# Side-chain substitutions in a minibinder against a plant UBC domain

The surface this binder covers lies near the N-terminus of a UBC core domain-containing protein from malvids. It consists of a helix bearing both nonpolar side chains and lysines, a neighboring strand, and an aspartate-rich loop with a phenylalanine.

Target: MATNENLPPNVIKQLAKELKSLDESPPEGIKVGVNDDDFSTIFADIEGPAGTPYENGVFRMKLLLSHDFPHSPPKGYFLTKIFHPNIATNGEICVNTLKKDWNPSLGLRHVLIVSSDGNFC

Starting binder, 81 residues: SSSKRRFFLRALYFLVEFLEEVEEKIEEQGTIDEEELVKLFRKAIRKLKKQGDDDAVDLAEDQFENVFDSVLEEVKRKQNQ

Backbone model:
């Protein structure tokens, strides 16, 4: 469903700063990008960890920012369907640990690293 | 593709540069007037237009304009406190 919402300028500024940092110093096995029609939506390609069933896979995820980011954590979704106890059938990553332990200083880098290590919920 | 991904990442860098320039001016001067804000934005748009084909530039420009409108609104609100 289409949305006409614009993120507040402070959230857009925060996003831009974090995406610049991620491009200049990317976490190992993680490539980030933006949607060509919505800069507020982040896509990441995550390499499956060695020694797991996901080895040699590349998994695409989407991060959606809240209007009060970074005060609230983003919602993450794997766009590649994954059968995993901590990933909902719609691909939503269970973020209970992030919600309970979320700190505004953690940022998108932390979210991506936690997601890549399989530390869901 | 790889080419489109790199184009939009570079576009985002120009947007980040714009935002950082605005922030720097506000820190130096306490505020930024709308004319100076437009000048910085046009600089970012010129860099964007050098980077790609017309269709990709048009899509990125629309997003730049959305960000610019949000920045302008915040600047005006701060001046009216």
């Amino acid at each position: 469903m289409a949305t006409n919402e614009n993120l507040p300028p402070n959230v857009i500024k925060q996003l831009a700063k974090e995406l610049k940092s991620l491009d200049e110093s990317p976490p190992e096995g993680i490539k980030v990008g933006v949607n060509d029609d919505d800069f507020s939506t982040i896509f990441a390609d995550i390499e499956g960890p060695a020694g797991t069933p996901y080895e040699n896979g590349v998994f695409r995820m989407k991060l959606l920012l809240s209007h009060d980011f970074p005060h609230s954590p983003p919602k993450g979704y794997f766009l590649t369907k994954i059968f995993h106890p901590n990933i909902a059938t719609n691909g939503e990553i269970c973020v209970n640990t992030l919600k309970k332990d979320w700190n505004p200083s953690l940022g998108l880098r932390h979210v991506l690293i936690v997601s890549s290590d399989g530390n869901f919920c | 593709s790889s080419s489109k991904r790199r184009f939009f990442l570079r576009a985002l860098y120009f947007l980040v540069e714009f935002l950082e320039e605005v922030e720097e001016k506000i820190e130096e001067q306490g505020t930024i007037d709308e004319e100076e804000l437009v000048k910085l934005f046009r600089k970012a748009i010129r860099k964007l237009k050098k980077q790609g084909d017309d269709d990709a530039v048009d899509l990125a420009e629309d997003q730049f304009e959305n960000v610019f409108d949000s920045v302008l609104e915040e600047v005006k609100r701060k001046q009216n406190q």

The binder faces this surface with helices 1 and 3. Each step makes a substitution in the parent, meaning the best design so far, and is compared with it. All structures are predicted, and every change in binding is a model's assessment of those structures, not a measurement.

## L12H

L12H, in helix 1, ranks worse than the parent. The leucine rests against target A16, while the histidine variant has no reliably predicted binding mode. A polar ring is probably a poor match for this nonpolar spot.

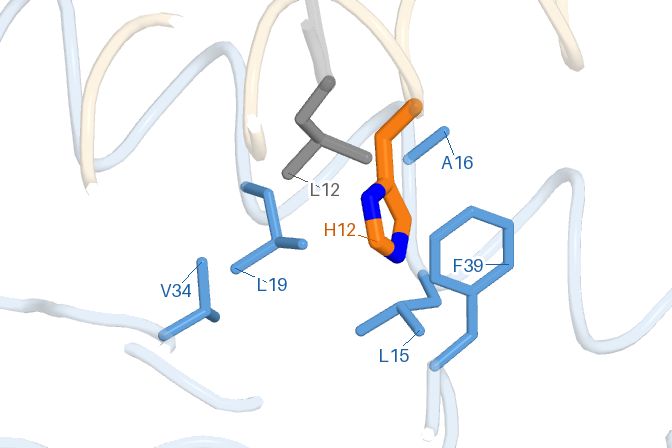
L12H near target L15, A16, L19, V34 and F39, with the old side chain gray, the new one orange and target residues blue. Dashes in these pictures mark polar contacts in a single prediction; only those that persist from model to model count as bonds in the text.

## L19A

The calculation disfavors L19A. Binder L19, further along helix 1, lies against target K13, and with alanine the model cannot place the binder with confidence. Lysine has a long hydrocarbon stem, which a methyl group is presumably too short to cover.

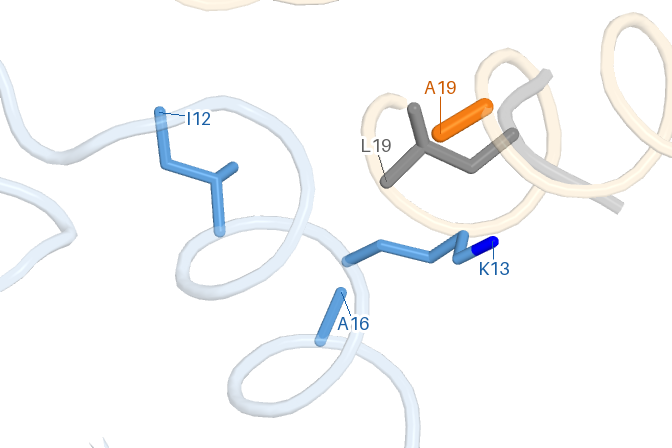
L19A laid onto the parent's pose, with target I12, K13 and A16.

## Y13R

Y13R leaves the ranking about where it was. The helix 1 tyrosine leans on target K20, whereas arginine finds no consistent partner. That contact seems dispensable in this parent, so the starting design stays.

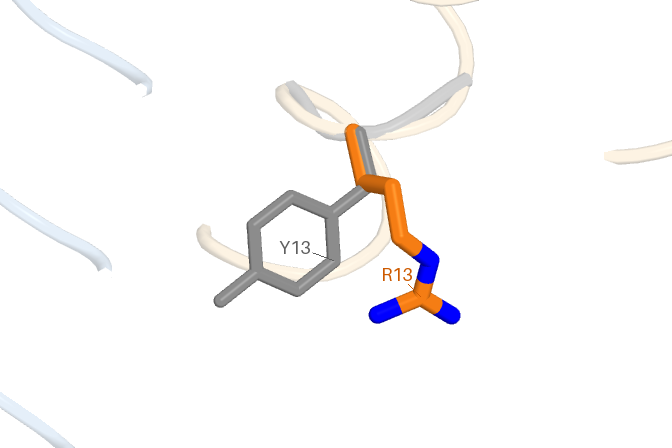
Y13R with the old binder laid onto the new pose, where no target residue is close enough to draw.

## E20R

E20R is expected to hurt binding. The helix 1 glutamate has no steady contact to lose, yet the arginine variant's placement becomes uncertain. Contacts do not explain this, though repulsion from nearby target K17 and K20 might.

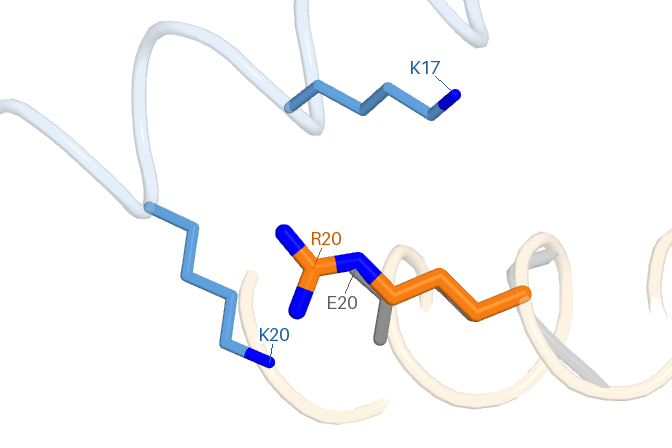
E20R laid onto the parent's pose, with target K17 and K20.

## E23K

E23K ranks below the parent. Binder E23, in helix 1, forms a salt bridge with target K13, and the lysine variant yields no dependable complex. The likely cause is the loss of that partnership, with a positive charge now facing another.

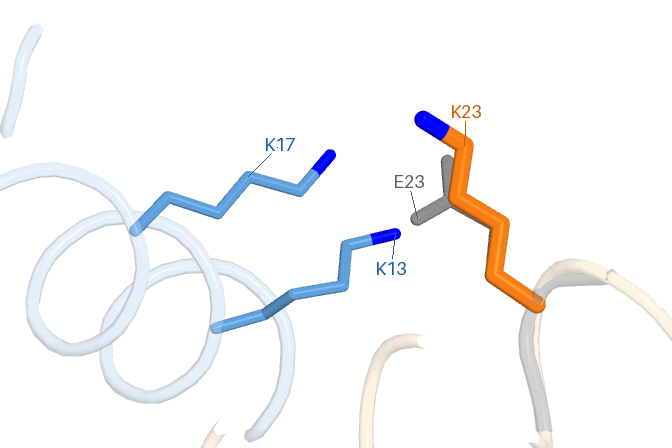
E23K laid onto the parent's pose, with target K13 and K17.

## K4R

K4R is favored by the calculation. The lysine, near the start of helix 1, makes no lasting contact, but arginine forms a salt bridge with target D36. Its longer reach and broad guanidinium group plausibly suit the acidic loop better. K4R is carried forward.

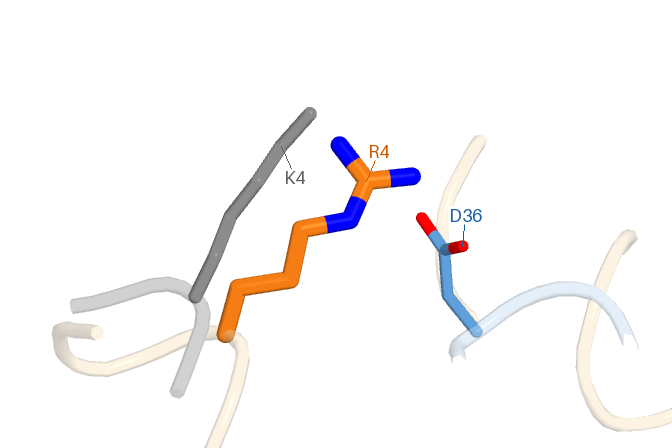
K4R beside target D36.

## F8N

F8N ranks far worse. In the new parent, this helix 1 phenylalanine sits against target D36 and F39; with asparagine, no trustworthy arrangement emerges. A small polar amide probably cannot replace the ring's broad contact with the loop.

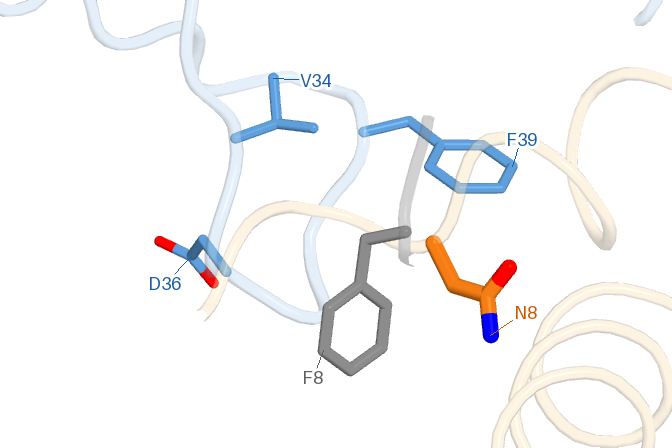
F8N with target V34, D36 and F39.

## F8H

The calculation also disfavors F8H, though less severely. Histidine offers a ring in place of the one touching target D36 and F39, but the binder's position is again unresolved. Together, these variants suggest that a flat shape helps and that size and hydrophobicity matter too.

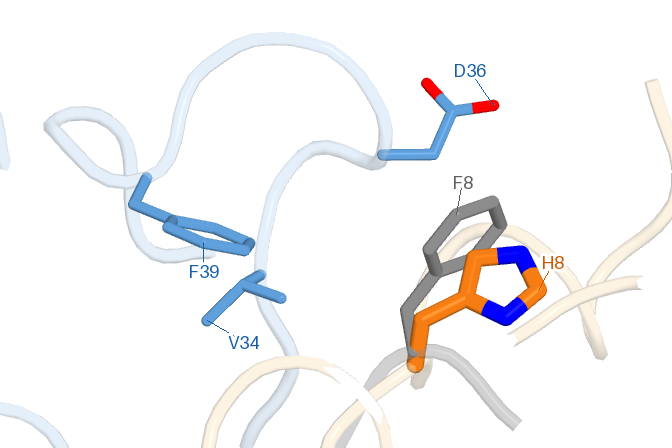
F8H with target V34, D36 and F39.

## L12W

L12W is expected to hurt binding considerably. Leucine here nestles against target A16 and F39, and the tryptophan variant has no convincing docked structure. Since histidine also ranks worse, the site appears to prefer a medium aliphatic side chain to a rigid ring.

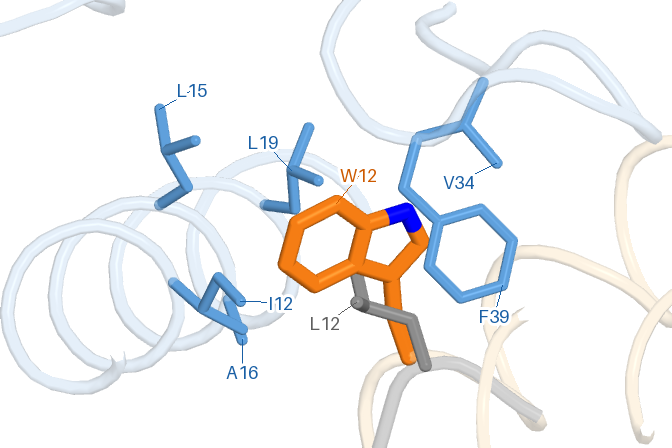
L12W among target I12, L15, A16, L19, V34 and F39.

## E23V

E23V falls far below the parent in the ranking. Valine cannot keep the salt bridge to target K13, and the predicted complex becomes unreliable. Removing the acid thus seems costly even without charge reversal. Valine's low helix propensity may add to the penalty.

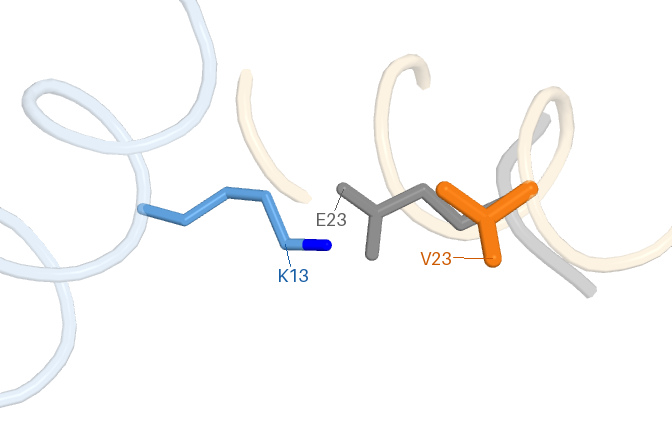
E23V beside target K13.

## V67F

V67F, in helix 3, ranks worse. Valine contacts target I12, while phenylalanine leaves the model unsure where the binder sits. Both are hydrophobic, so the larger ring may simply lack room.

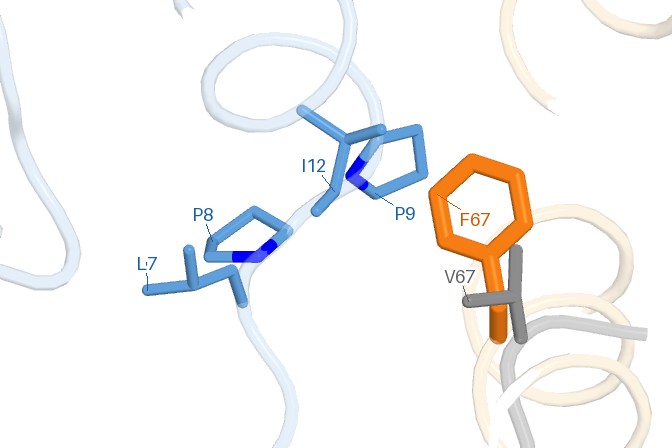
V67F with target L7, P8, P9 and I12.

## E23D

E23D makes little difference to the ranking. Aspartate keeps the salt bridge with target K13, and elsewhere binder R6 gains one with the target's own D23. Given the lysine and valine results, negative charge appears to matter more than length here. The parent keeps its glutamate.

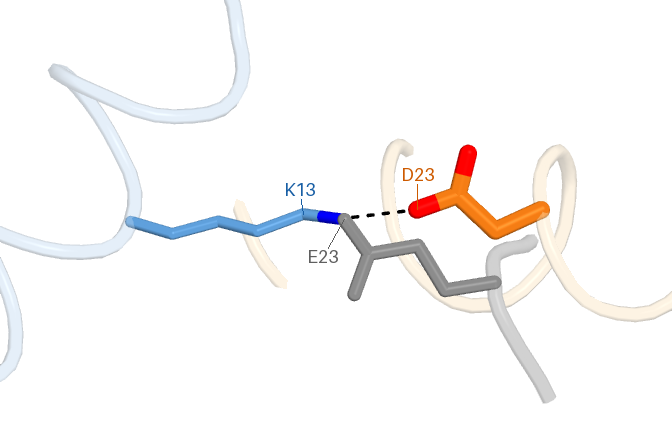
E23D beside target K13.

## V16A

V16A is expected to help. The helix 1 valine touches target I12, K13 and A16, and alanine retains only K13. Elsewhere, binder Y13 gains contact with target A16, binder L59 with target F39, and binder S70 with target P9, while binder R5 loses target G33.

The smaller side chain may let the helices settle together more comfortably, and alanine also favors helical structure. The parent becomes K4R/V16A.

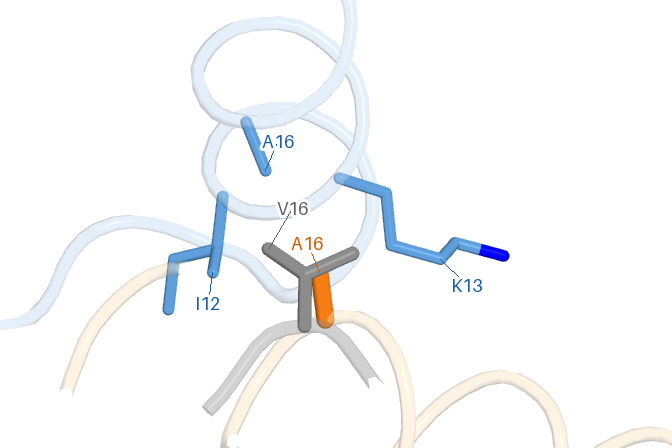
V16A with target I12, K13 and A16.

## Y13R with K4R/V16A

In this background, Y13R ranks worse. Tyrosine now lies against both target A16 and K20, which arginine only grazes. New interactions elsewhere, a salt bridge from binder R4 to target D37 and a hydrogen bond from binder S70 to the backbone of target L7, do not compensate.

The ring may matter more now that it also covers target A16. A substitution that is neutral in one parent need not be neutral in another.

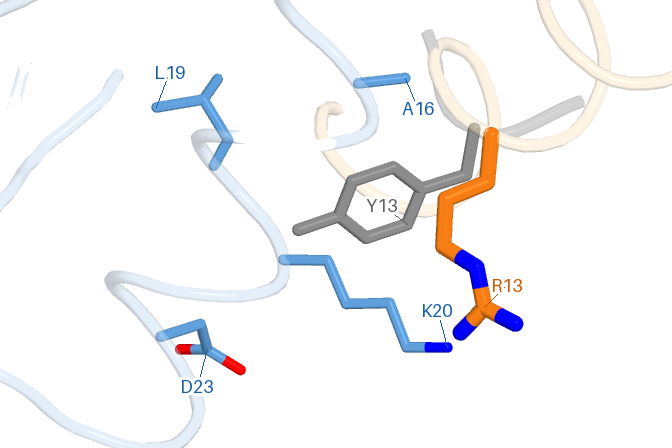
Y13R with target A16, L19, K20 and D23.

## A11V

A11V is disfavored by the calculation. At this helix 1 position, alanine and valine both just brush target F39, but the variant loses the contact between binder L59 and that phenylalanine. The branched side chain may disturb neighboring packing while adding little of its own.

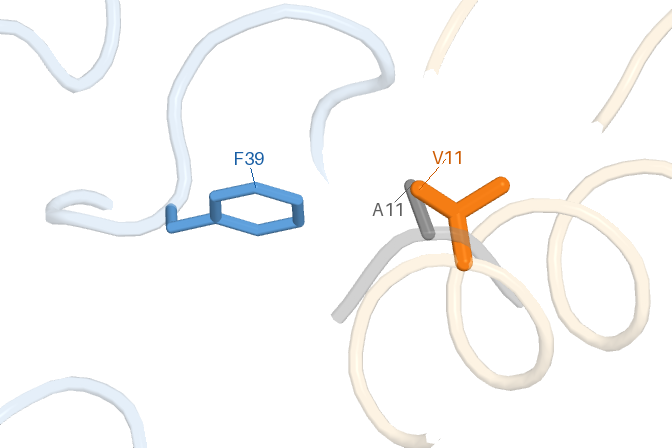
A11V near target F39.

## A16P

A16P ranks much worse than the parent. Alanine touches target K13, whereas the proline variant cannot be placed reliably. Proline lacks the backbone NH needed for helical hydrogen bonding, so it probably distorts helix 1 in the middle of the interface.

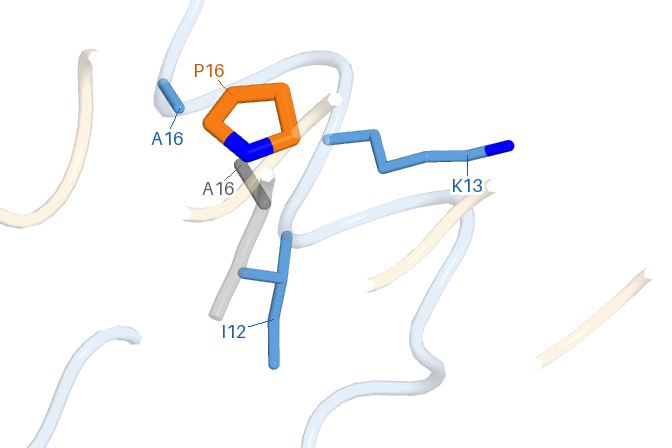
A16P with target I12, K13 and A16.

## L19I

The calculation strongly favors L19I. Leucine and isoleucine contact the same target residues: P9, I12 and K13. Elsewhere, binder L9 gains target G33, binder L15 gains target I12, and binder E23 adds packing against target K13. Binder F8 loses target V34 and F39, and binder A16 loses target K13.

These exchanges do not clearly explain so large a gain. With alanine ranking worse, one reading is that the site needs hydrophobic bulk and that isoleucine's branching seats the helix better. L19I is kept.

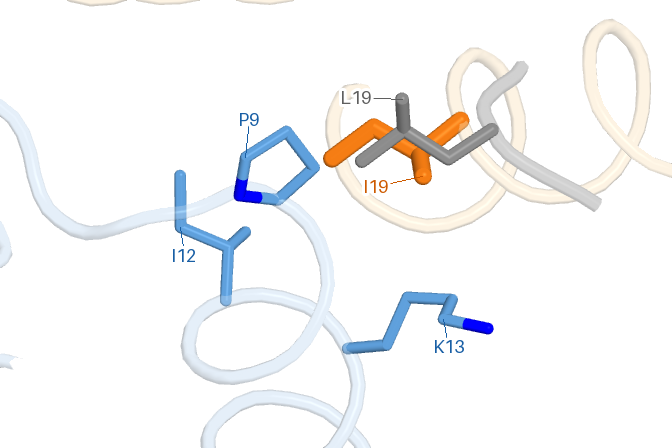
L19I with target P9, I12 and K13.

## The resulting design

The best design overall is K4R/V16A/L19I, which ranks far better than the start and has a confidently predicted interface.

Final binder: SSSRRRFFLRALYFLAEFIEEVEEKIEEQGTIDEEELVKLFRKAIRKLKKQGDDDAVDLAEDQFENVFDSVLEEVKRKQNQ

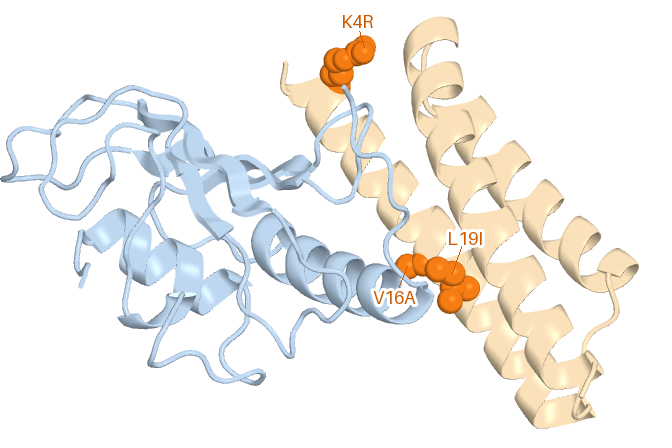
The final complex, with the target pale blue, the binder pale orange and the side chains that differ from the start as orange spheres.

## What this target wants from a binder

The predictions favor a closely fitted hydrophobic center. Binder L12 meets target L15, A16 and F39, and binder I19 covers target P9, I12 and K13. Leucine and isoleucine, respectively, are the preferred choices among those tried. Position 16 does best with alanine, position 67 prefers valine to phenylalanine against target I12, and aromatic F8 and Y13 suit target D36 and K20, respectively.

Around that center, the calculation favors complementary charge: arginine at binder position 4 for target D36, and either acid at position 23 for target K13. Glutamate also outranks arginine at position 20.

Other modelled contacts remain untested by substitution. These include binder R5 with target D23 and the V32 backbone, binder L9 with target L19, binder L15 with target I12 and F39, and binder Q63 with the backbone of target D37.

The predictions argue against polar replacements at binder position 8, rings at 12, extra bulk at 11 or 67, proline at 16, trimming 19 to alanine, and either losing the acid at 23 or placing positive charge toward the target's lysines.